# Editing a minibinder against an Acuticoccus DUF306 protein

The target is a DUF306 domain-containing protein from Acuticoccus.

Target sequence: MRALPILALLLIAGCQSTSRDTLEGSWASDDGVFVATFDNGAFNSRLTGTGETVVADGRYQRDATGLALSWTSIVANERRAAACQFVASNKLTCTPSVGQPFSMTRVV

Starting binder: QENFEKLLSMSREEIRRKVREEVKKLAKREGLSEKEKEEVFNIAFDLGIAYKSGTYNFVQDQAKKAEKKFQLAIEVLRAIN

Backbone model:
């Protein structure tokens, strides 16, 4: 008797779809300087005043507690990182490898 | 390693006024178009607020330093300080 566990495949697909709703989209820094946009493992940041893109090769990975950002610093010619945590469903607090902690709020 | 400590004691509105004043001088010297002047103003203001709020190193590290409008914006902030 061959029983195919079709149900297991469907469960895996459903789990992948759910993860996009909590992060993907745009988040404004609380100082009003930039907007970060997260999409399918990539991110960019734009200055609020001009819309100028200020990130090269921005990537993110999610975990159970928040997200890890990485990008290439053009100035330092090095990889940089930040660790971010959700402090509310619409608010992230980030600690970069260089610089001061900052916060972002989801843009609807 | 920029030191823009004067910005820490300035209000957001004082920063806007000083950035506008210095951008006007810079635009005259550099022969900037109105569009270029507005871009330099907006970048300098955003970076100045970022310095005051503590995000300057993050935003500056992500920006392309080789771009002329970014370098002019830094010069504006230097002139204020």
């Amino acid at each position: 008797m061959r029983a195919l566990p079709i149900l297991a495949l469907l469960l895996i697909a459903g789990c992948q779809s759910t993860s996009r709703d909590t992060l993907e989209g745009s988040w404004a820094s609380d100082d009003g300087v930039f907007v970060a946009t997260f999409d399918n493992g990539a991110f960019n940041s734009r200055l609020t005043g001009t819309g100028e893109t200020v990130v090269a090769d921005g990537r993110y990975q999610r975990d159970a507690t928040g997200l890890a950002l990485s990008w290439t610093s053009i100035v330092a010619n090095e990889r940089r990182a930040a660790a971010c945590q959700f402090v509310a469903s619409n608010k992230l607090t980030c600690t970069p490898s260089v610089g001061q902690p900052f916060s972002m709020t989801r843009v609807v | 390693q920029e030191n823009f400590e004067k910005l820490l004691s300035m209000s957001r509105e004082e920063i806007r006024r000083k950035v506008r004043e210095e951008v006007k001088k810079l635009a005259k010297r550099e022969g900037l178009s109105e569009k270029e002047k507005e871009e330099v103003f907006n970048i300098a203001f955003d970076l100045g607020i970022a310095y005051k709020s503590g995000t300057y190193n993050f935003v500056q590290d992500q920006a392309k330093k080789a771009e002329k409008k970014f370098q002019l914006a830094i010069e504006v902030l230097r002139a204020i300080n």

Every structure and every verdict on binding here comes from computation, with nothing measured in an experiment.

## Asp46→Leu + Thr55→Lys

What happens when the binder loses an acid in helix 3 and gains a base in helix 4?

Prediction: The pair is expected to hurt. Neither this candidate nor the starting binder docks convincingly, so the comparison is uncertain and contacts cannot explain it. The starting binder remains the working design.

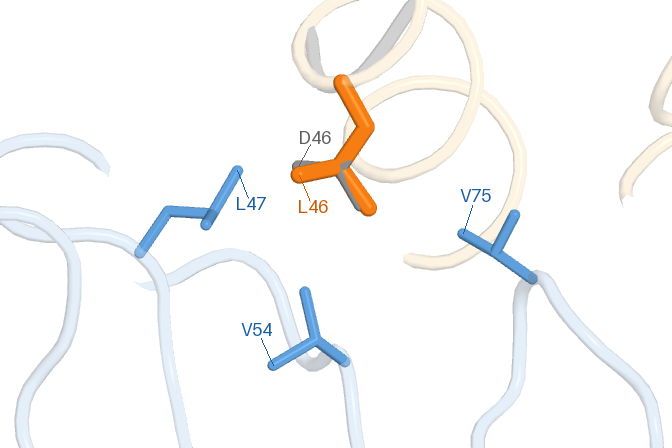
Asp46→Leu, with the old binder overlaid on the new pose, the old side chain gray, the new one orange, and target Leu47, Val54 and Val75 blue. Throughout, dashed lines are the polar contacts of just the one model drawn; the discussion ignores those that don't recur across predictions.

## Asn57→Gly + Gln62→Gly

What if two polar residues in helix 4 lose their side chains?

Prediction: This is expected to help greatly. The binder now takes a defined position, with Gly62 grazing target Val54 and Val55, while Gly57 makes no consistent contact. Removing bulk may let the helix approach the target, though neither edit can be credited alone. Both enter the working design.

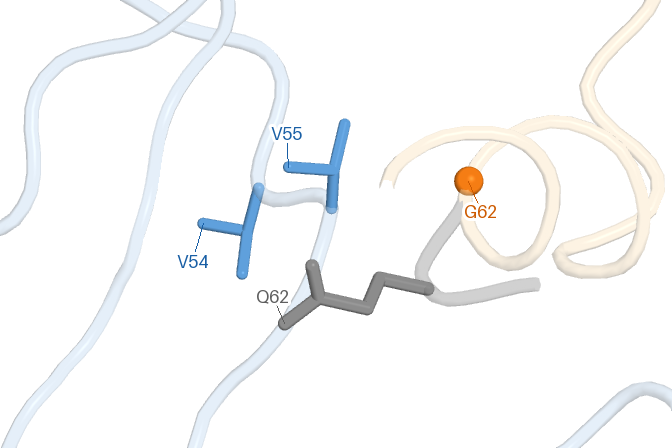
Gln62→Gly beside target Val54 and Val55, with the old binder overlaid on the new pose.

## Phe58→Tyr

What does adding a hydroxyl to this helix 4 ring do?

Prediction: It is expected to help a great deal. Phe58 rests against target Phe34, Trp71 and Phe102. Tyrosine keeps those aromatic neighbors, adds packing against target Ser45 and Ala56, and hydrogen-bonds to Ser45. It likely suits a greasy pocket that also offers a polar partner.

Elsewhere, binder Asp46 gains a hydrogen bond to the backbone of target Thr48, and binder Phe70 leaves target Leu47. Tyr58 is carried forward.

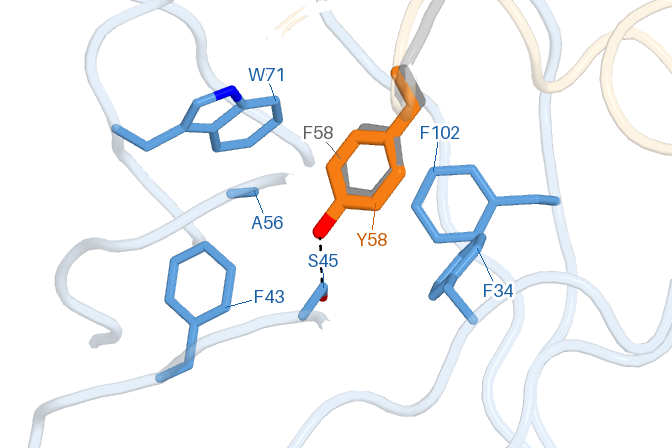
Phe58→Tyr among target Phe34, Phe43, Ser45, Ala56, Trp71 and Phe102.

## Ala50→Val + Asp61→Ile

How do branched hydrophobic side chains fare in helices 3 and 4?

Prediction: They are expected to hurt badly. In the working design, Ala50 sits against target Val33 and Asp61 hydrogen-bonds to target Ser73. Valine may crowd the first contact, and isoleucine's side chain cannot make the second. The candidate has no reliable placement and is dropped.

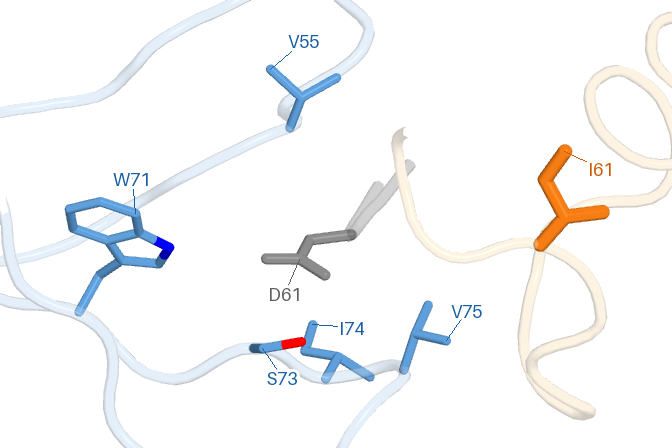
Asp61→Ile overlaid on the earlier pose, near target Trp71, Ser73 and Val75.

## Arg12→Asn + Ile49→Tyr

What about a shorter, neutral residue in helix 2 and an aromatic one in helix 3?

Prediction: These edits are expected to hurt severely. Beforehand, Arg12 just reaches target Asp31 and Ile49 leans on target Val33. Afterward, docking becomes uncertain, perhaps because a favorable charge is gone or the ring fits poorly against the valine. Neither edit is kept.

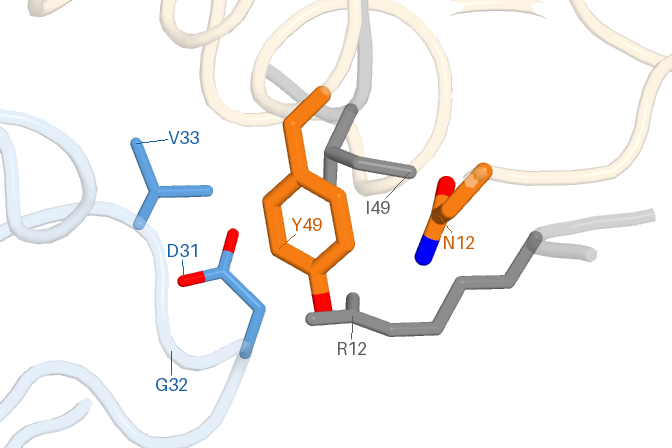
Arg12→Asn and Ile49→Tyr near target Asp31, Gly32 and Val33.

## Ile49→Gly + Ala63→Ser

And if position 49 shrinks while a loop alanine gains a hydroxyl?

Prediction: The combination is expected to hurt greatly, and no dependable complex emerges. Glycine removes the side chain that meets target Val33 and may loosen helix 3. Serine adds polarity where Ala63 brushes target Val75. Either could be responsible, and the working design stands.

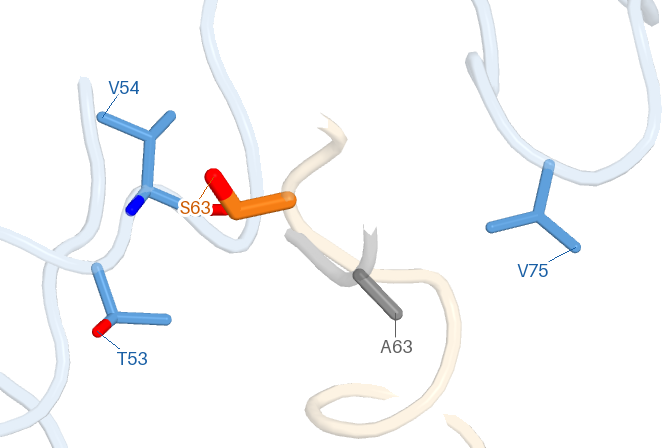
Ala63→Ser near target Thr53, Val54 and Val75.

## Asn42→Thr + Ile43→Thr

What do adjacent threonines do in helix 3?

Prediction: They are expected to hurt substantially. Asn42 originally hydrogen-bonds to the backbone of target Gly49, while Ile43 lies against target Leu47 and Thr50. In the candidate the binder shifts, with Thr42 meeting target Thr50 and Thr43 only skimming target Thr53.

Binder Asp46 also loses its bond to target Thr48, and binder Val59 leaves target Phe34. The threonines may lack the reach to hold this target loop in the same way. Both are discarded.

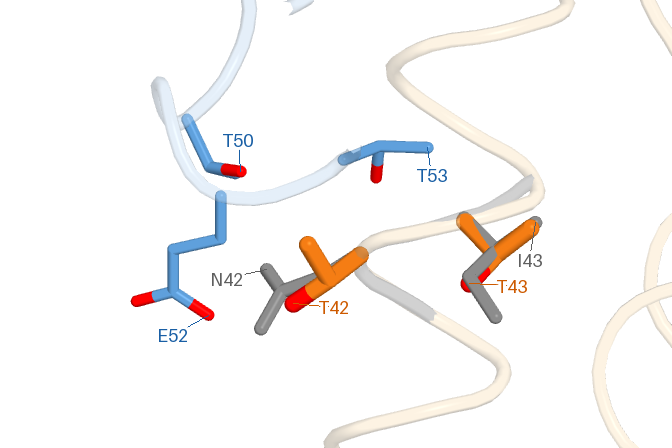
Asn42→Thr and Ile43→Thr near target Thr50, Glu52 and Thr53, with the old binder overlaid on the new pose.

## Asp46→Pro + Ala79→Glu

How does the binder respond to proline in helix 3 and glutamate in helix 5?

Prediction: The pair is expected to help. Asp46 hydrogen-bonds to the backbone of target Thr48 and Gly49. Proline gives up those bonds but keeps contact with target Leu47 and adds Val33, so hydrophobic packing may compensate. Position 79 has no stable contact before or after, though its contribution cannot be separated.

Binder Arg12 gains a hydrogen bond to the backbone of target Asp31, while binder Asn42 and Phe70 lose packing against target Gly49 and Thr53, respectively. Both edits join the working design.

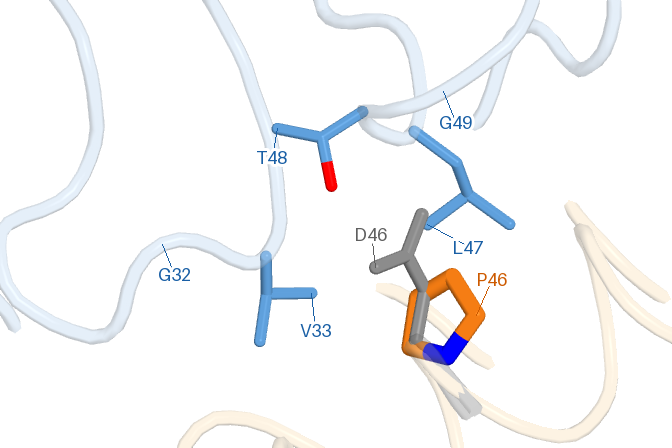
Asp46→Pro beside target Val33, Leu47, Thr48 and Gly49.

## Asn3→Phe + Pro46→Asp + Lys65→Leu

What if aspartate returns alongside two hydrophobic loop edits?

Prediction: This set is expected to hurt considerably. The binder moves, and Asp46 bonds to the backbone of target Gly49 without recovering the Thr48 bond or keeping proline's contact with Val33. Leu65 still grazes target Val54 but loses lysine's light touch on Val75. Position 3 stays off the interface. The blame cannot be divided, and none of the edits is kept.

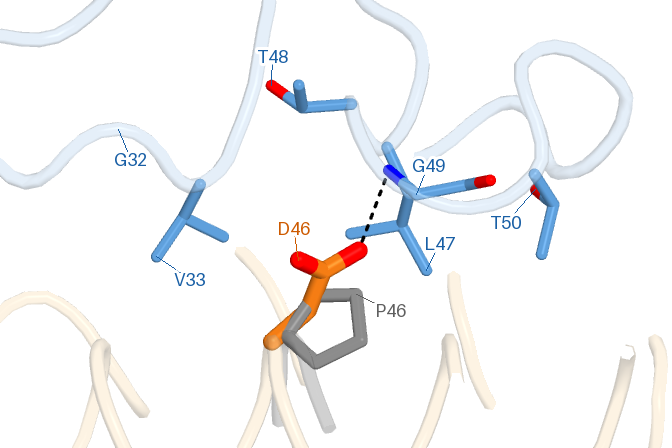
Pro46→Asp near target Val33, Leu47, Thr48, Gly49 and Thr50.

## Lys35→Glu

What follows from reversing a charge in helix 3?

Prediction: The reversal is expected to hurt. Neither residue contacts the target consistently, and binder Glu39 actually loses an unfavorable approach to target Glu52. The contacts do not explain this result. Lys35 stays.

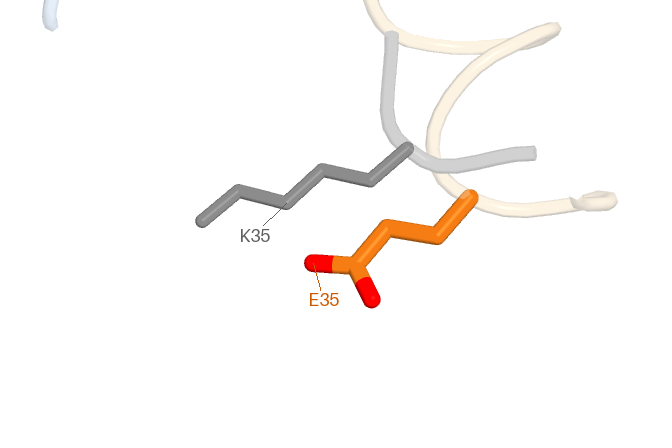
Lys35→Glu, with no target residue close enough to be drawn.

## Thr55→Asn + Val59→Glu

How does a more polar helix 4 fare?

Prediction: It is expected to hurt badly. Binder Thr55 hydrogen-bonds to target Asp31 and touches Phe34 and Phe102, while binder Val59 nestles among target Val33, Phe34, Leu47 and Val55. Burying glutamate there would probably be costly, and asparagine lacks threonine's methyl group. The candidate finds no clear binding position and is set aside.

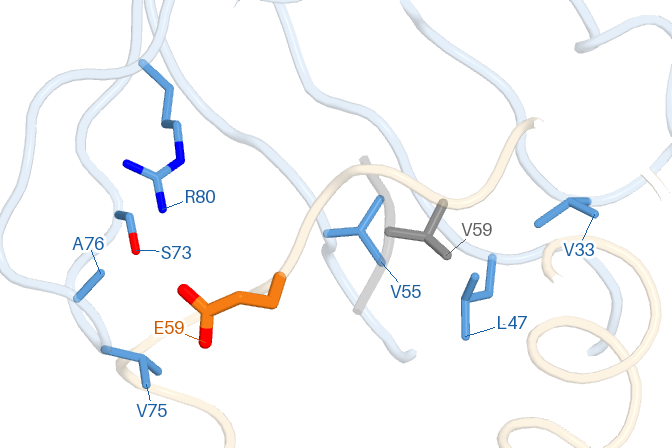
Val59→Glu overlaid on the earlier pose, near target Val33, Leu47 and Val55.

## Glu39→Asn + Ala50→Leu

What comes of neutralizing an acid and enlarging an alanine in helix 3?

Prediction: Together they are expected to hurt greatly, leaving the docking unresolved. Removing Glu39 should ease repulsion from target Glu52, but leucine may be too large where Ala50 meets target Val33. The working design is unchanged.

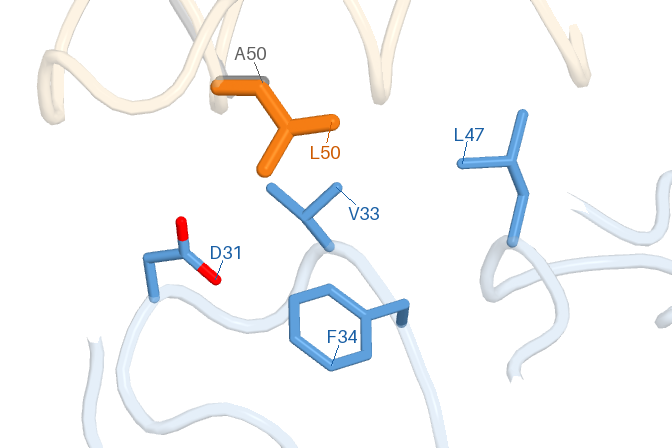
Ala50→Leu overlaid on the earlier pose, near target Asp31, Val33, Phe34 and Leu47.

## Ala50→Gly + Gly62→Ala

What if a methyl group moves from helix 3 to helix 4?

Prediction: The swap is expected to hurt severely. Gly50 only brushes target Asp31 and Val33, losing alanine's firmer contact with Val33. Ala62 presses against target Val55, which glycine merely grazes, and binder Asn42 picks up target Thr50. Lost packing at 50 or crowding at 62 may outweigh those additions. Neither edit survives.

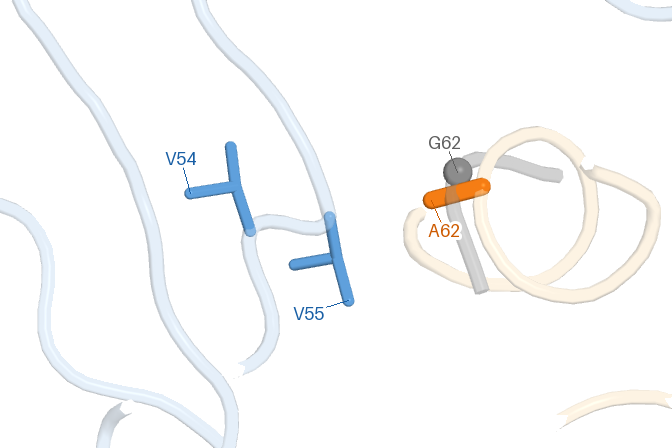
Gly62→Ala beside target Val54 and Val55.

## Thr55→Leu + Asp61→Trp

How do large hydrophobic residues compare with polar ones in helix 4?

Prediction: They are expected to hurt a great deal. Thr55 hydrogen-bonds to target Asp31, while Asp61 bonds to target Ser73 and forms a salt bridge with Arg80. The replacements cannot reproduce that polar network, which may be why no trustworthy complex forms. Both are dropped.

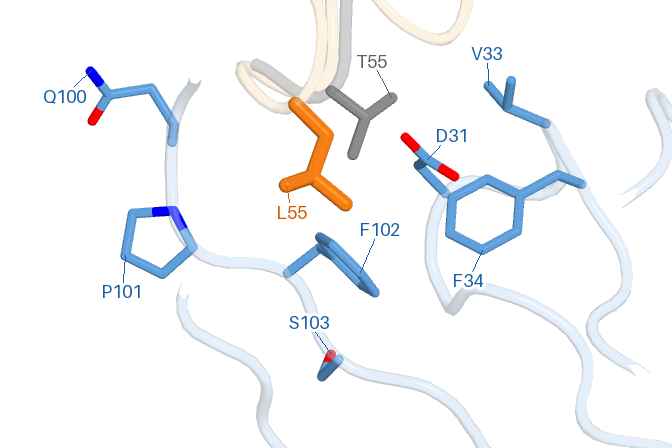
Thr55→Leu overlaid on the earlier pose, near target Asp31, Phe34 and Phe102.

## Gly54→Ser + Val59→Trp

What happens when a loop glycine and a helix 4 valine both grow?

Prediction: This is expected to hurt heavily, and the binder's placement becomes uncertain. Gly54 lightly touches target Gln100 and may permit a turn that serine resists. Tryptophan may overfill Val59's hydrophobic niche beside target Phe34 and Leu47. The working design keeps the smaller residues.

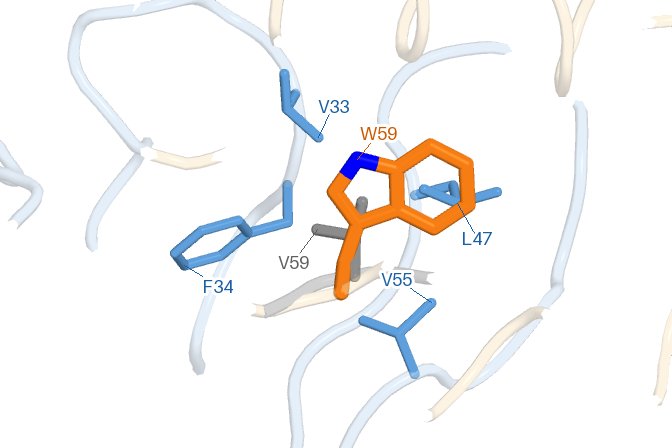
Val59→Trp among target Val33, Phe34, Leu47 and Val55.

## Arg12→Glu + Ala50→Val

How does valine at 50 fare alongside a charge reversal in helix 2?

Prediction: The pair is expected to hurt badly. Glutamate cannot donate Arg12's hydrogen bond to the backbone of target Asp31 and may repel that acid. Valine may again crowd target Val33, although it is never tested alone. The candidate lacks a convincing fit and is rejected.

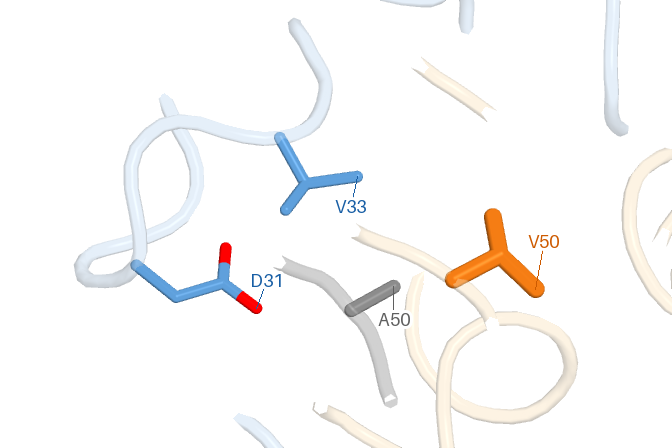
Ala50→Val overlaid on the earlier pose, beside target Asp31 and Val33.

## Glu39→Arg + Gly62→Trp

What do arginine in helix 3 and tryptophan in helix 4 bring?

Prediction: They are expected to hurt greatly. Arg39 removes the like-charge pairing with target Glu52 but finds no lasting partner. Trp62 lies against target Val55 and Ala56, while binder Pro46 and Val59 both lose target Leu47. The large ring plausibly props the interface open. Neither edit is retained.

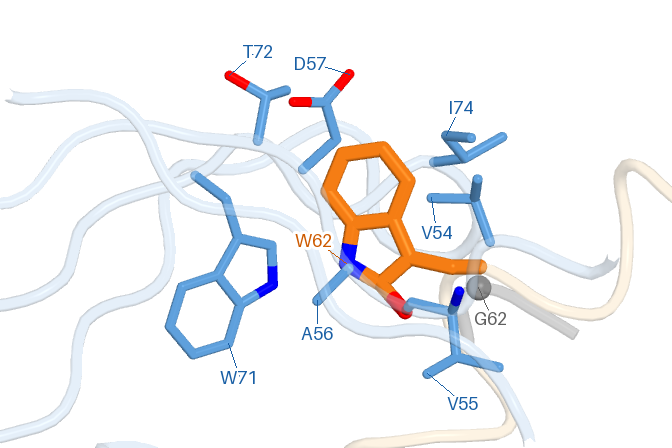
Gly62→Trp near target Val54, Val55, Ala56 and Trp71.

## Leu26→Val + Pro46→Asp + Ala63→Leu

What if aspartate returns with a smaller helix 2 residue and a larger loop residue?

Prediction: This combination is expected to help. Asp46 loses proline's contact with target Leu47 but keeps Val33 and hydrogen-bonds to the backbone of Thr48 and Gly49. Leu63 grazes target Thr53 and Val55, as alanine does, and trades Val54 for Val75. Position 26 has no regular target contact in either form.

Binder Asn42 and Ile43 gain packing against target Gly49 and Thr50, respectively, and the backbone of binder Asp61 bonds to target Ser73. In exchange, binder Val59 loses target Val33 and Val55, and binder Lys64 loses target Val75. Given the earlier result with Pro46→Asp, its value seems to depend on the accompanying edits. All three are kept.

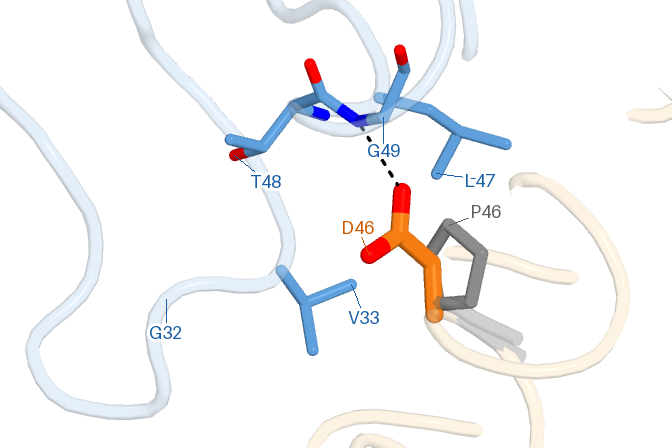
Pro46→Asp beside target Gly32, Val33, Leu47, Thr48 and Gly49.

## Leu26→Val + Asn57→Gly + Phe58→Tyr + Gln62→Gly + Ala63→Leu + Ala79→Glu

The last candidate, carrying these six net edits, is the best overall. Its interface is modelled with confidence, and it is predicted to bind far better than the starting binder.

Final sequence: QENFEKLLSMSREEIRRKVREEVKKVAKREGLSEKEKEEVFNIAFDLGIAYKSGTYGYVQDGLKKAEKKFQLAIEVLREIN

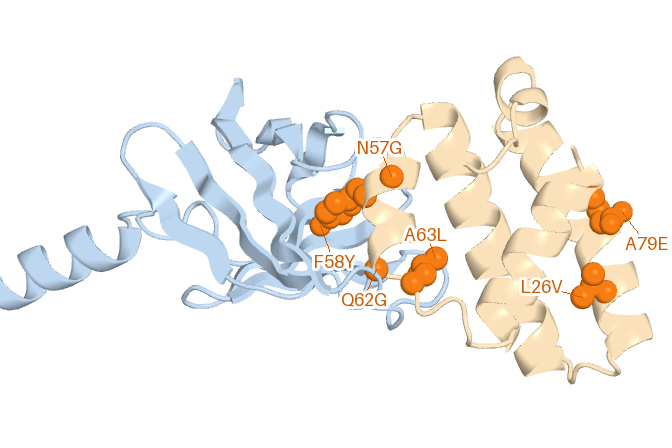
The final complex, with the target pale blue, the binder pale orange and side chains that differ from the start as orange spheres.

## What this target wants from a binder

The predictions favor tyrosine at binder position 58, with its ring among target Phe34, Trp71 and Phe102 and a hydrogen bond to Ser45. This is the only gain traced to a single edit.

Around it, they favor modest hydrophobic side chains: Val59 against target Phe34, Ile49 and Ala50 against target Val33, and Ile43 against target Leu47 and Thr50. Glycines at 57 and 62 are favored as a pair, with 62 lying close to target Val55.

Polar binder residues complete the modelled interface. Arg12, Ser53 and Thr55 hydrogen-bond to target Asp31, Asn42 and Asp46 hold the target backbone around Thr48 and Gly49, and Asp61 pairs with target Ser73 and Arg80. Position 46 can also accommodate proline, trading hydrogen bonds for packing.

The predictions argue against extra bulk at 50 or 62, glycine at 49 or 50, tyrosine at 49, glutamate or tryptophan at 59, and replacing the polar partners at 12, 42, 55 or 61. Those warnings are inferred from combined edits, whereas Lys35→Glu is expected to hurt on its own, for reasons the contacts leave open.